The target is a type II toxin-antitoxin system RelE/ParE family toxin from Thermoleophilia.

Target sequence: MANDEPRAAMVAGPDGREVVLLARIRKDKIARDHPELVDRLDAVIETVAKPDHFEPDALPARTRFYRRNVGPSRWLMVVVSYEQQPTRIITALANRKDPKRWKP

Starting binder sequence: SEEEEEKNEKLVAELVKEIKEEAKKAKEGDREAAVERIAEKIREKYVEKKIPAKALFRVREILKGEIDERLLDDALDEAKEILYKEEEEEEEQ

Predicted complex (target, then binder):
Amino acid sequence: MANDEPRAAMVAGPDGREVVLLARIRKDKIARDHPELVDRLDAVIETVAKPDHFEPDALPARTRFYRRNVGPSRWLMVVVSYEQQPTRIITALANRKDPKRWKP
Amino acid sequence: SEEEEEKNEKLVAELVKEIKEEAKKAKEGDREAAVERIAEKIREKYVEKKIPAKALFRVREILKGEIDERLLDDALDEAKEILYKEEEEEEEQ
Repeated sequence: MANDEPRAAMVAGPDGREVVLLARIRKDKIARDHPELVDRLDAVIETVAKPDHFEPDALPARTRFYRRNVGPSRWLMVVVSYEQQPTRIITALANRKDPKRWKP
Repeated sequence: SEEEEEKNEKLVAELVKEIKEEAKKAKEGDREAAVERIAEKIREKYVEKKIPAKALFRVREILKGEIDERLLDDALDEAKEILYKEEEEEEEQ
């Protein structure tokens, strides 16, 4: 029985694949390490659904999804992993650094 | 707890002082190197001294207007990237 962990959210990415936010990731990663995003979970979800940019992460089977100017910083980055089922958000952070492959 | 809050206040004060020192060196040298040095100071406090993420927001607020805000924000962004890579490597163990 895979996929029995509670889910805080589900969203389809740009390619139509379902991506989940597990409740433990929301609580134990995002709220703990990135408290400025606790009240912006809709923006985290929309970054996967409608990114302004996405690119491969340095670690395999992961994609960085970016959305610009949705707060609290210039970029909101959401990392999705395809390594395990269900495909899932593993972290989110806000920063000012342009994505590595971003072409303005 | 009161003991934990006192520890965190000391760590905030220490980090504020260290960042100010690095920001002064940045005015005389390579800005990119200063960003990396400040990011490393932040990483050390977070990983080794267990400063909570909320306390890092306090560090930023204390330093607002005291040093080059772009330098500080660049360093905080770099620290976030370093921490992301370190944590993900641990989880893959």

All structures and binding outcomes here were predicted computationally, and none was measured in an experiment.

## Mutant 1: D77E/Y84E

Both edits put glutamate on the binder's fourth helix. The starting design, the first baseline, had no reliable docking position, so neither old residue had assignable contacts. Predicted binding was weaker. The mutant did not dock convincingly either, leaving no structural explanation.

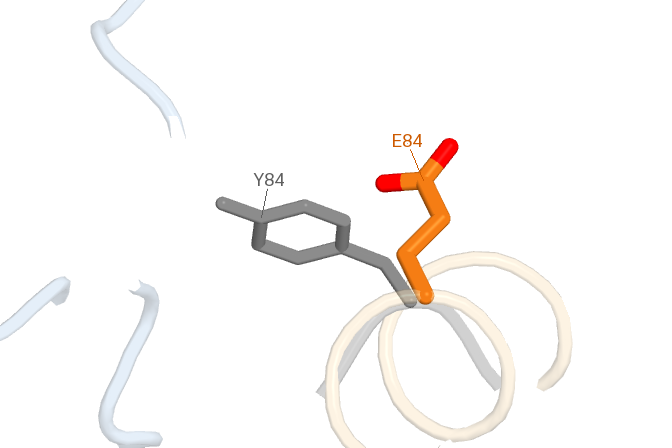
Y84E, with the old binder laid onto the new pose, shows the old side chain in gray and the new in orange, with no target residue (blue in the close-ups) near enough to draw. Dashes in these pictures mark polar contacts in a single prediction; the text counts only contacts that most of the models share.

## Mutant 2: D77Q/E88D

On the same helix, D77Q removed a charge and E88D shortened an acid, neither with a known partner. This pair was expected to reduce affinity. Placement remained uncertain, and the starting design stayed as the baseline.

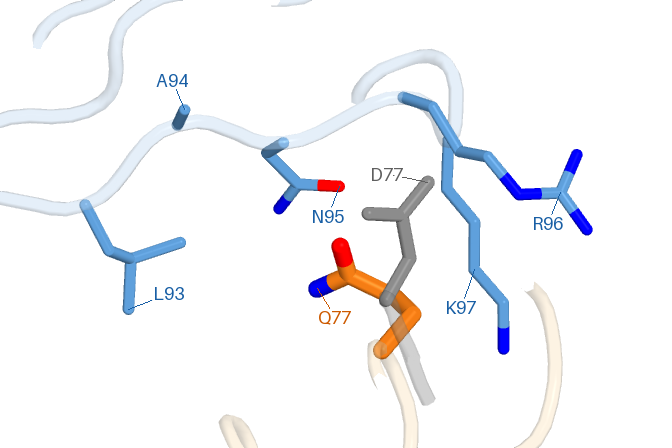
D77Q is shown with target residues L93 through K97.

## Mutant 3: Y46R

Arginine replaced a tyrosine in the binder's second helix, whose contacts were likewise unknown. The result was a large predicted gain. The binder now settled into a defined position, with R46 forming a salt bridge to D33 on a target helix. That charge pair probably helped fix its orientation, and this mutant became the baseline.

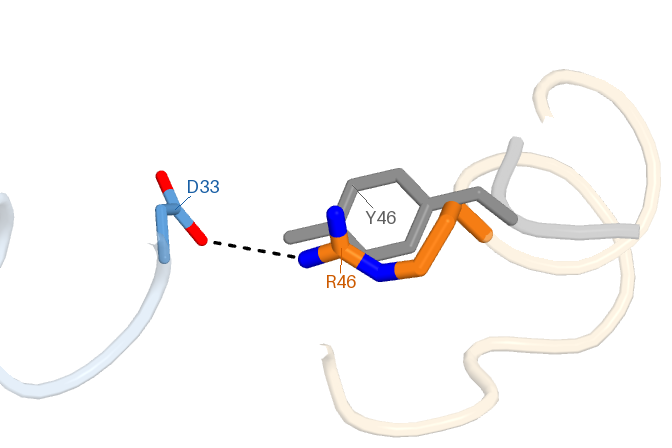
Y46R is shown with target D33.

## Mutant 4: R46M/E91W

Binder R46 paired with target D33, while E91, near the end of helix 4, had no consistent partner. The mutant scored far below the baseline and lost its defined placement. Methionine cannot form the salt bridge, which is the likeliest cause, although the bulky tryptophan may have contributed.

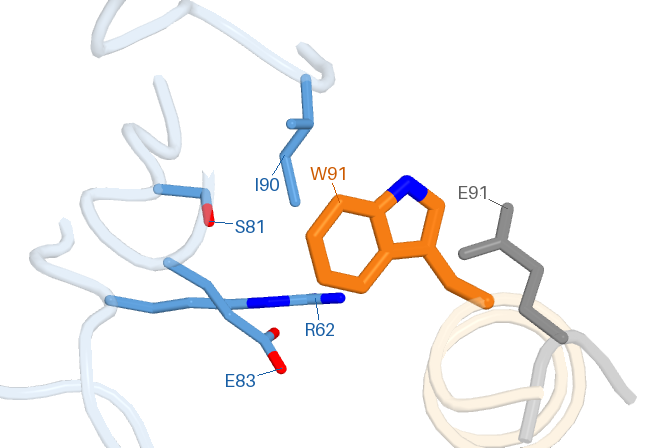
E91W is shown with target R62, S81, E83 and I90.

## Mutant 5: K80M/E81Y

These edits removed two charges from helix 4. K80 had paired with target E36, rested against L93 and hydrogen-bonded to the A94 backbone, and E81 had paired with target R64.

Predicted binding was essentially unchanged. In a shifted pose, M80 lay against target H34, while Y81 hydrogen-bonded to R64 and covered R64, M77 and L93. The new packing may have offset the lost salt bridges. Neither edit was kept.

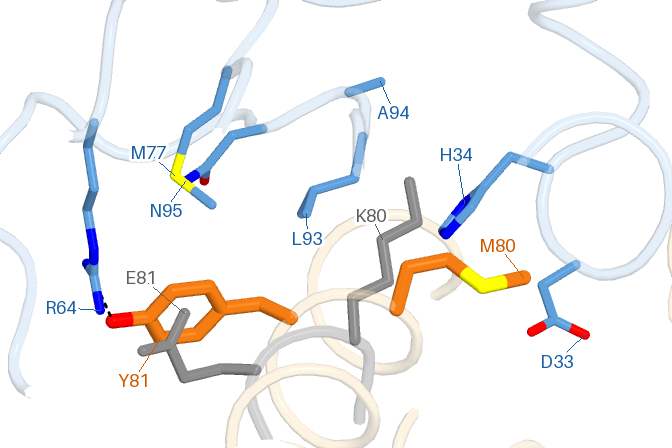
K80M/E81Y is shown with target D33, H34, R64, M77, L93, A94 and N95.

## Mutant 6: K54I/Y84F

K54, in binder helix 3, leaned on target P35. Y84 hydrogen-bonded to target D57 and R62 and lay against D57, V79 and T91.

The mutant was predicted to bind much more tightly and became the baseline. I54 still met P35, while F84 sat on the target's strands against R64, M77, V79 and L93. Binder E88 took over the R64 salt bridge from E81, and E91 paired with target R62. Losing the hydroxyl may have let the ring settle onto a more hydrophobic patch, and isoleucine suits a nonpolar proline, but the two contributions could not be separated.

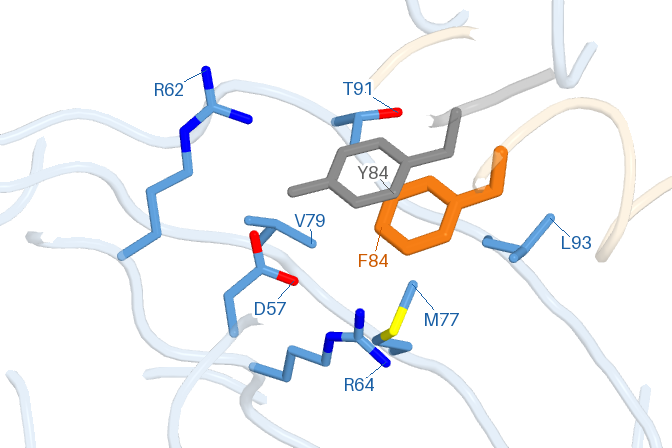
Y84F is shown with target D57, R62, R64, M77, V79, T91 and L93.

## Mutant 7: A13K/L72Y/E88Q

Binder A13, in helix 1, and L72, in helix 4, made no lasting contact. E88 paired with target R64 and touched L59, but also lay near the like-charged D57.

The mutant scored about level with the baseline and was set aside. K13 and Y72 stayed out of the interface, and Q88 hydrogen-bonded to target D57 and R64. Relief of repulsion plausibly balanced the lost salt bridge.

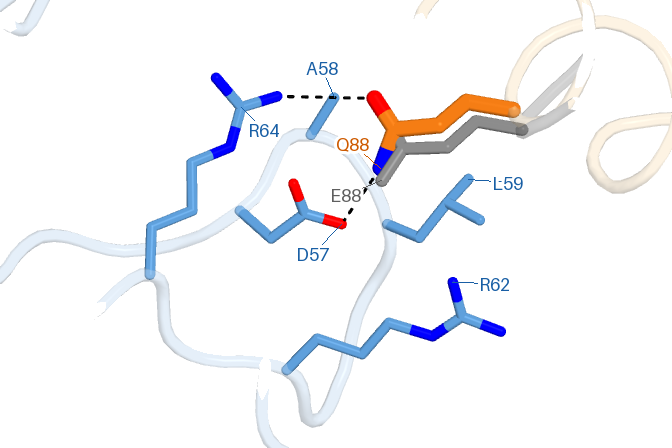
E88Q is shown with target D57, A58, L59, R62 and R64.

## Mutant 8: E78L/F84Q

In helix 4, E78 formed a salt bridge with target K97, and F84 covered the patch around target M77, V79 and L93. These edits brought a large predicted loss, and no dependable pose remained. Glutamine is probably a poor cover for that hydrophobic surface, though the missing charge pair could also have mattered.

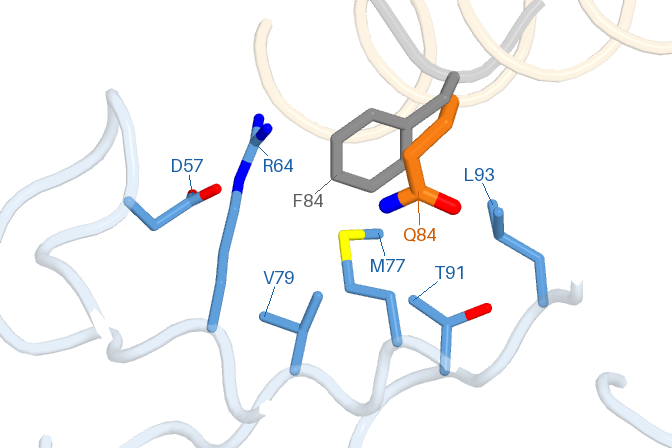
F84Q is shown with target D57, R64, M77, V79, T91 and L93.

## Mutant 9: F57L/D73N/L76K

F57, in binder helix 3, rested on target P35 and E36. In helix 4, D73 only grazed target R96, and L76 had no regular partner.

The combination was expected to enhance affinity and became the baseline. L57 kept the same neighbours, N73 hydrogen-bonded to target S73, and K76 brushed target S73 and A94. Binder D77 also gained a bond to S73, while target R96 gave up salt bridges with binder D74 and D77 and formed one with E32. Better hydrogen bonding to the S73 loop may explain the gain, but no edit was tested alone.

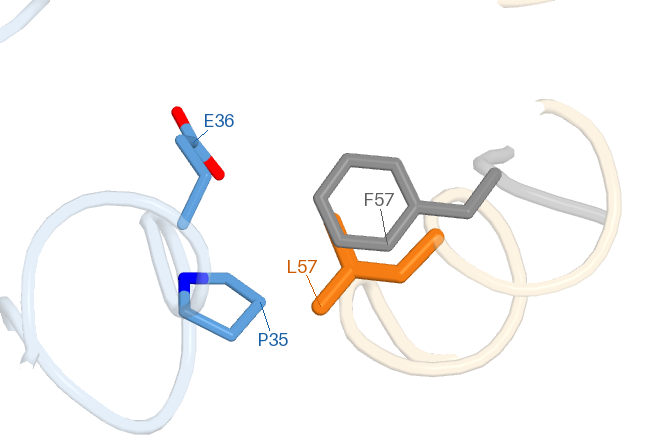
F57L is shown with target P35 and E36.

## Mutant 10: V35I/D77A

V35, in binder helix 2, made only glancing contact with target R96. D77 hydrogen-bonded to target S73 and the R96 backbone while fitting against A94, N95 and R96.

Predicted binding was far weaker, and the model could no longer place the binder reliably. Alanine cannot make those side-chain hydrogen bonds, so D77A was the stronger suspect, although crowding by isoleucine was possible.

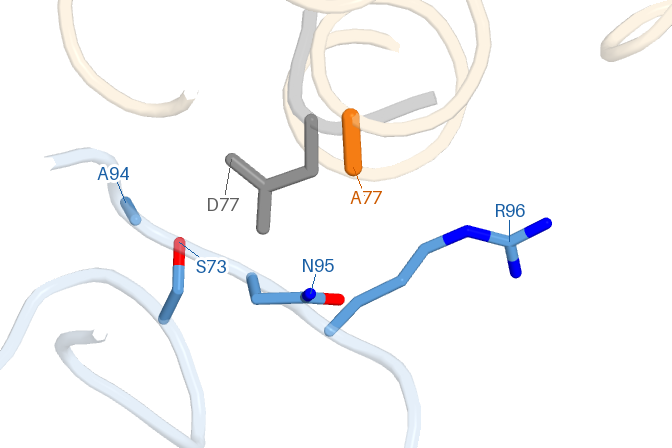
D77A, with the mutant laid onto the earlier design's pose, is shown with target S73, A94, N95 and R96.

## Mutant 11: K76L/D77N

K76L restored the original leucine where lysine skimmed target S73 and A94. D77N put an amide in place of the carboxylate bonded to target S73 and R96.

The mutant fell far below the baseline in predicted binding, with no clear docking position. Leucine had been compatible with docking earlier, which pointed toward D77N. Asparagine has aspartate's size but lacks its charge and swaps an acceptor for a donor.

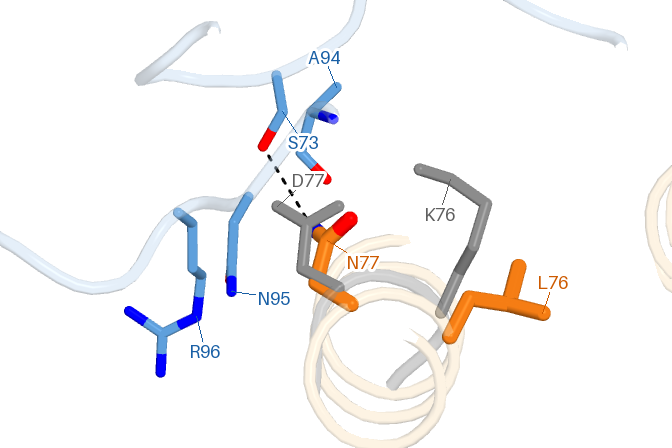
K76L/D77N is shown with target S73, A94, N95 and R96.

## Mutant 12: R46K

This edit kept the positive charge at the binder position that paired with target D33. It was expected to reduce affinity sharply. K46 hardly reached D33, and binder D77 and K80 lost their packing against target A94 and L93, respectively. Charge alone seemed insufficient, and arginine's longer reach and broad guanidinium group were probably needed.

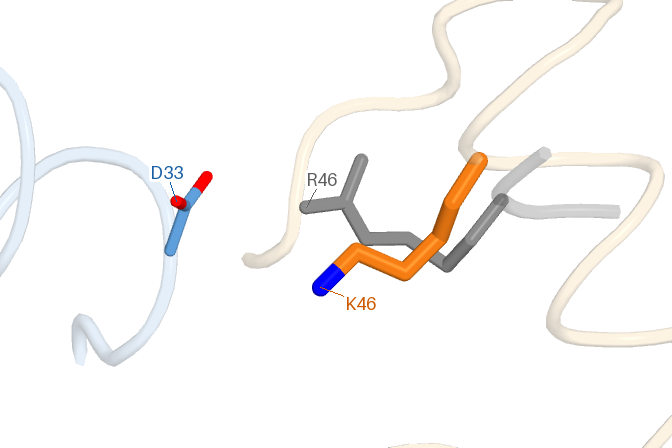
R46K is shown with target D33.

## Mutant 13: K7R/K45F/E88Q

Binder K7 and K45, in helices 1 and 2, lay outside the interface. E88 now paired with both R62 and R64 of the target, while touching L59 and remaining near D57.

The mutant was predicted to bind more weakly. R7 and F45 found no partners, and Q88 hydrogen-bonded to target D57 and R64 and stayed against L59. Unlike in mutant 7, glutamine here also sacrificed a pairing with R62, which may explain the difference, though the accompanying edits differed too.

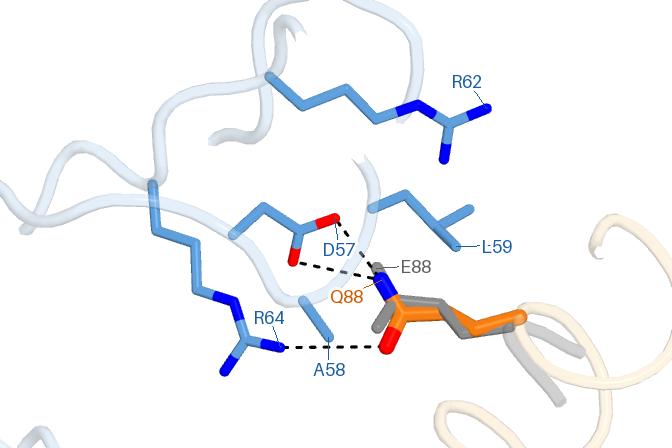
E88Q is shown with target D57, A58, L59, R62 and R64.

## Mutant 14: D77E

The binder acid that bonded to target S73 and R96 and fitted against A94 and N95 grew by one methylene. A large predicted loss followed. E77 kept both hydrogen bonds but no longer touched A94. The binder also lost its E32, N73 and K80 links to target R96, S73 and H34, respectively. The longer side chain probably kept its own bonds at the expense of the surrounding fit.

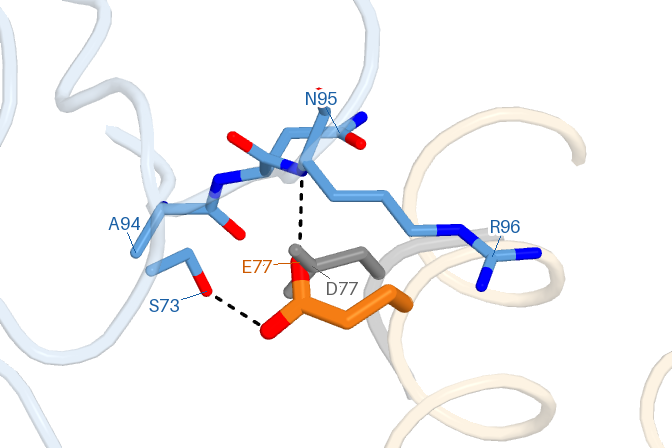
D77E is shown with target S73, A94, N95 and R96.

## Mutant 15: A53K

A53, in binder helix 3, sat against target D33 and P35. With lysine there, predicted binding was much weaker and the pose became unreliable. Despite the nearby acid, this spot likely had too little room for a long, charged side chain.

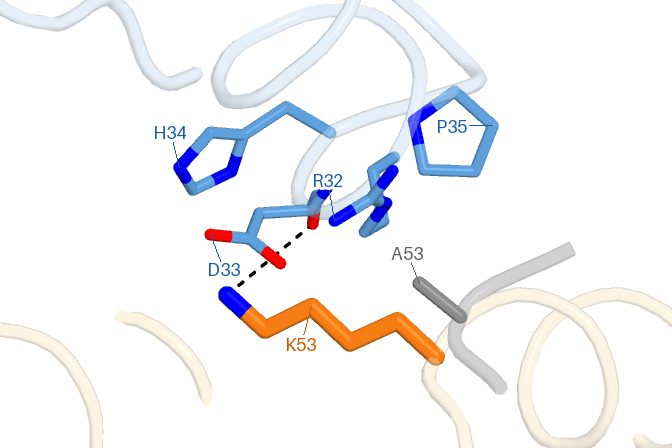
A53K is shown with target R32, D33, H34 and P35.

## Mutant 16: F84N/E88Q/E92M

Along helix 4, F84 covered the target's hydrophobic strand patch, E88 paired with target R62 and R64, and E92 touched target L59. The mutant scored well below the baseline, a large drop that left no settled pose. E88Q had not abolished docking before, so, as in mutant 8, a polar replacement for F84 was the leading suspect. E92M was never tested separately.

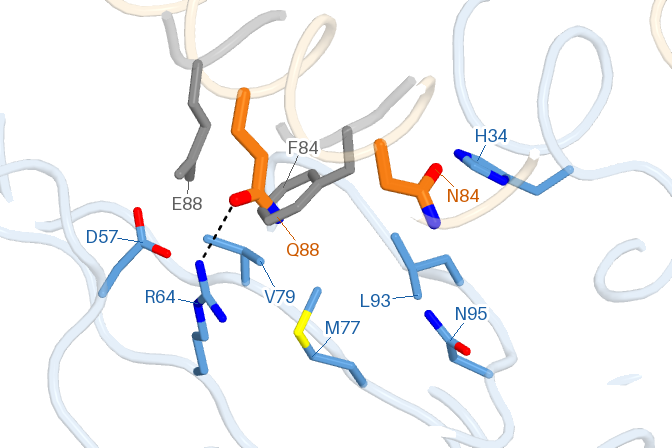
F84N/E88Q is shown with target H34, D57, R64, M77, V79, L93 and N95.

## Mutant 17: N73Q/D77S

Both binder residues hydrogen-bonded to target S73, and D77 also engaged A94, N95 and R96. The mutant was predicted to bind far more weakly.

Q73 kept its bond and reached target P72. S77 still bonded to target S73 and the R96 backbone but lost contact with A94 and N95. Farther along, binder E81 lost target K97, and E88 lost L59 and R62. Serine may have been too small to seat the helix, although N73Q could share responsibility.

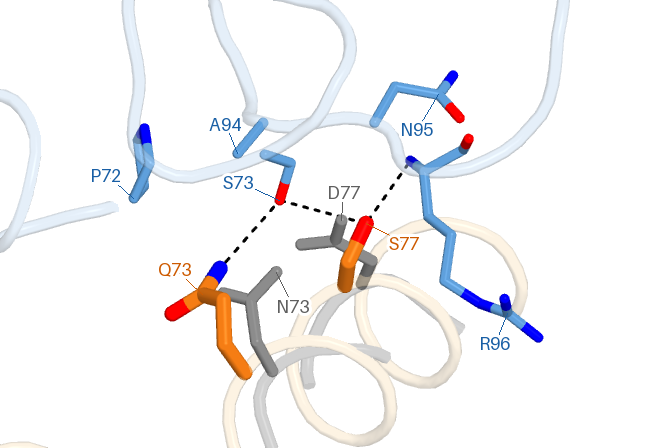
N73Q/D77S is shown with target P72, S73, A94, N95 and R96.

## The best design

Mutant 9 was the best overall, carrying Y46R/K54I/F57L/D73N/L76K/Y84F. Its predicted binding was far stronger than the starting design's, and its interface was modelled with confidence.

Final binder sequence: SEEEEEKNEKLVAELVKEIKEEAKKAKEGDREAAVERIAEKIREKRVEKKIPAIALLRVREILKGEIDERLLNDAKDEAKEILFKEEEEEEEQ

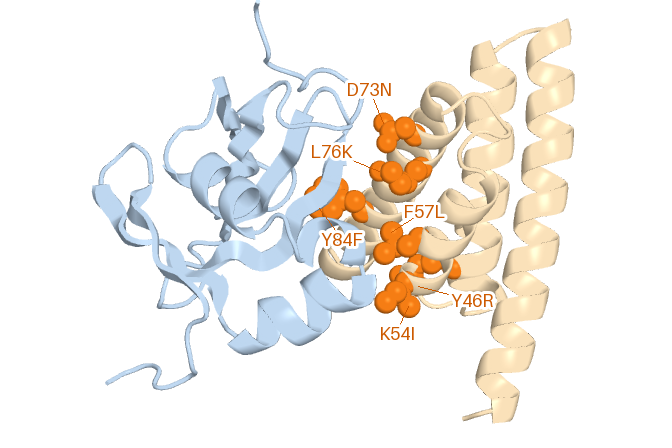
The final complex shows the target in pale blue and the binder in pale orange, with side chains that differ from the start as orange spheres.

## What this target wants

The predictions favored three main anchors on the binder. Arginine at 46 reached target D33, where lysine fell short. Aspartate at 77 fitted between target S73 and the A94 to R96 stretch, and every mutant that replaced it scored lower, although only glutamate was tested alone. Phenylalanine at 84 covered target M77, V79, L93 and their neighbours, with its support coming from combined edits.

Around these anchors, the models favored a small residue at binder 53, aliphatic side chains at 54 and 57 against target P35, and asparagine at 73 beside target S73. Binder acids met the target's basic residues: E32 and E78 paired with R96, E78 and E81 with K97, E87 with K29, E88 with R62 and R64, and E91 with R62. Binder K80 paired with target E36, although positions 80 and 81 tolerated a joint exchange for methionine and tyrosine.

The predictions argued against a long side chain at binder 53, polar replacements at 84, and even conservative substitutions at 46 and 77, where length and shape appeared to matter alongside charge.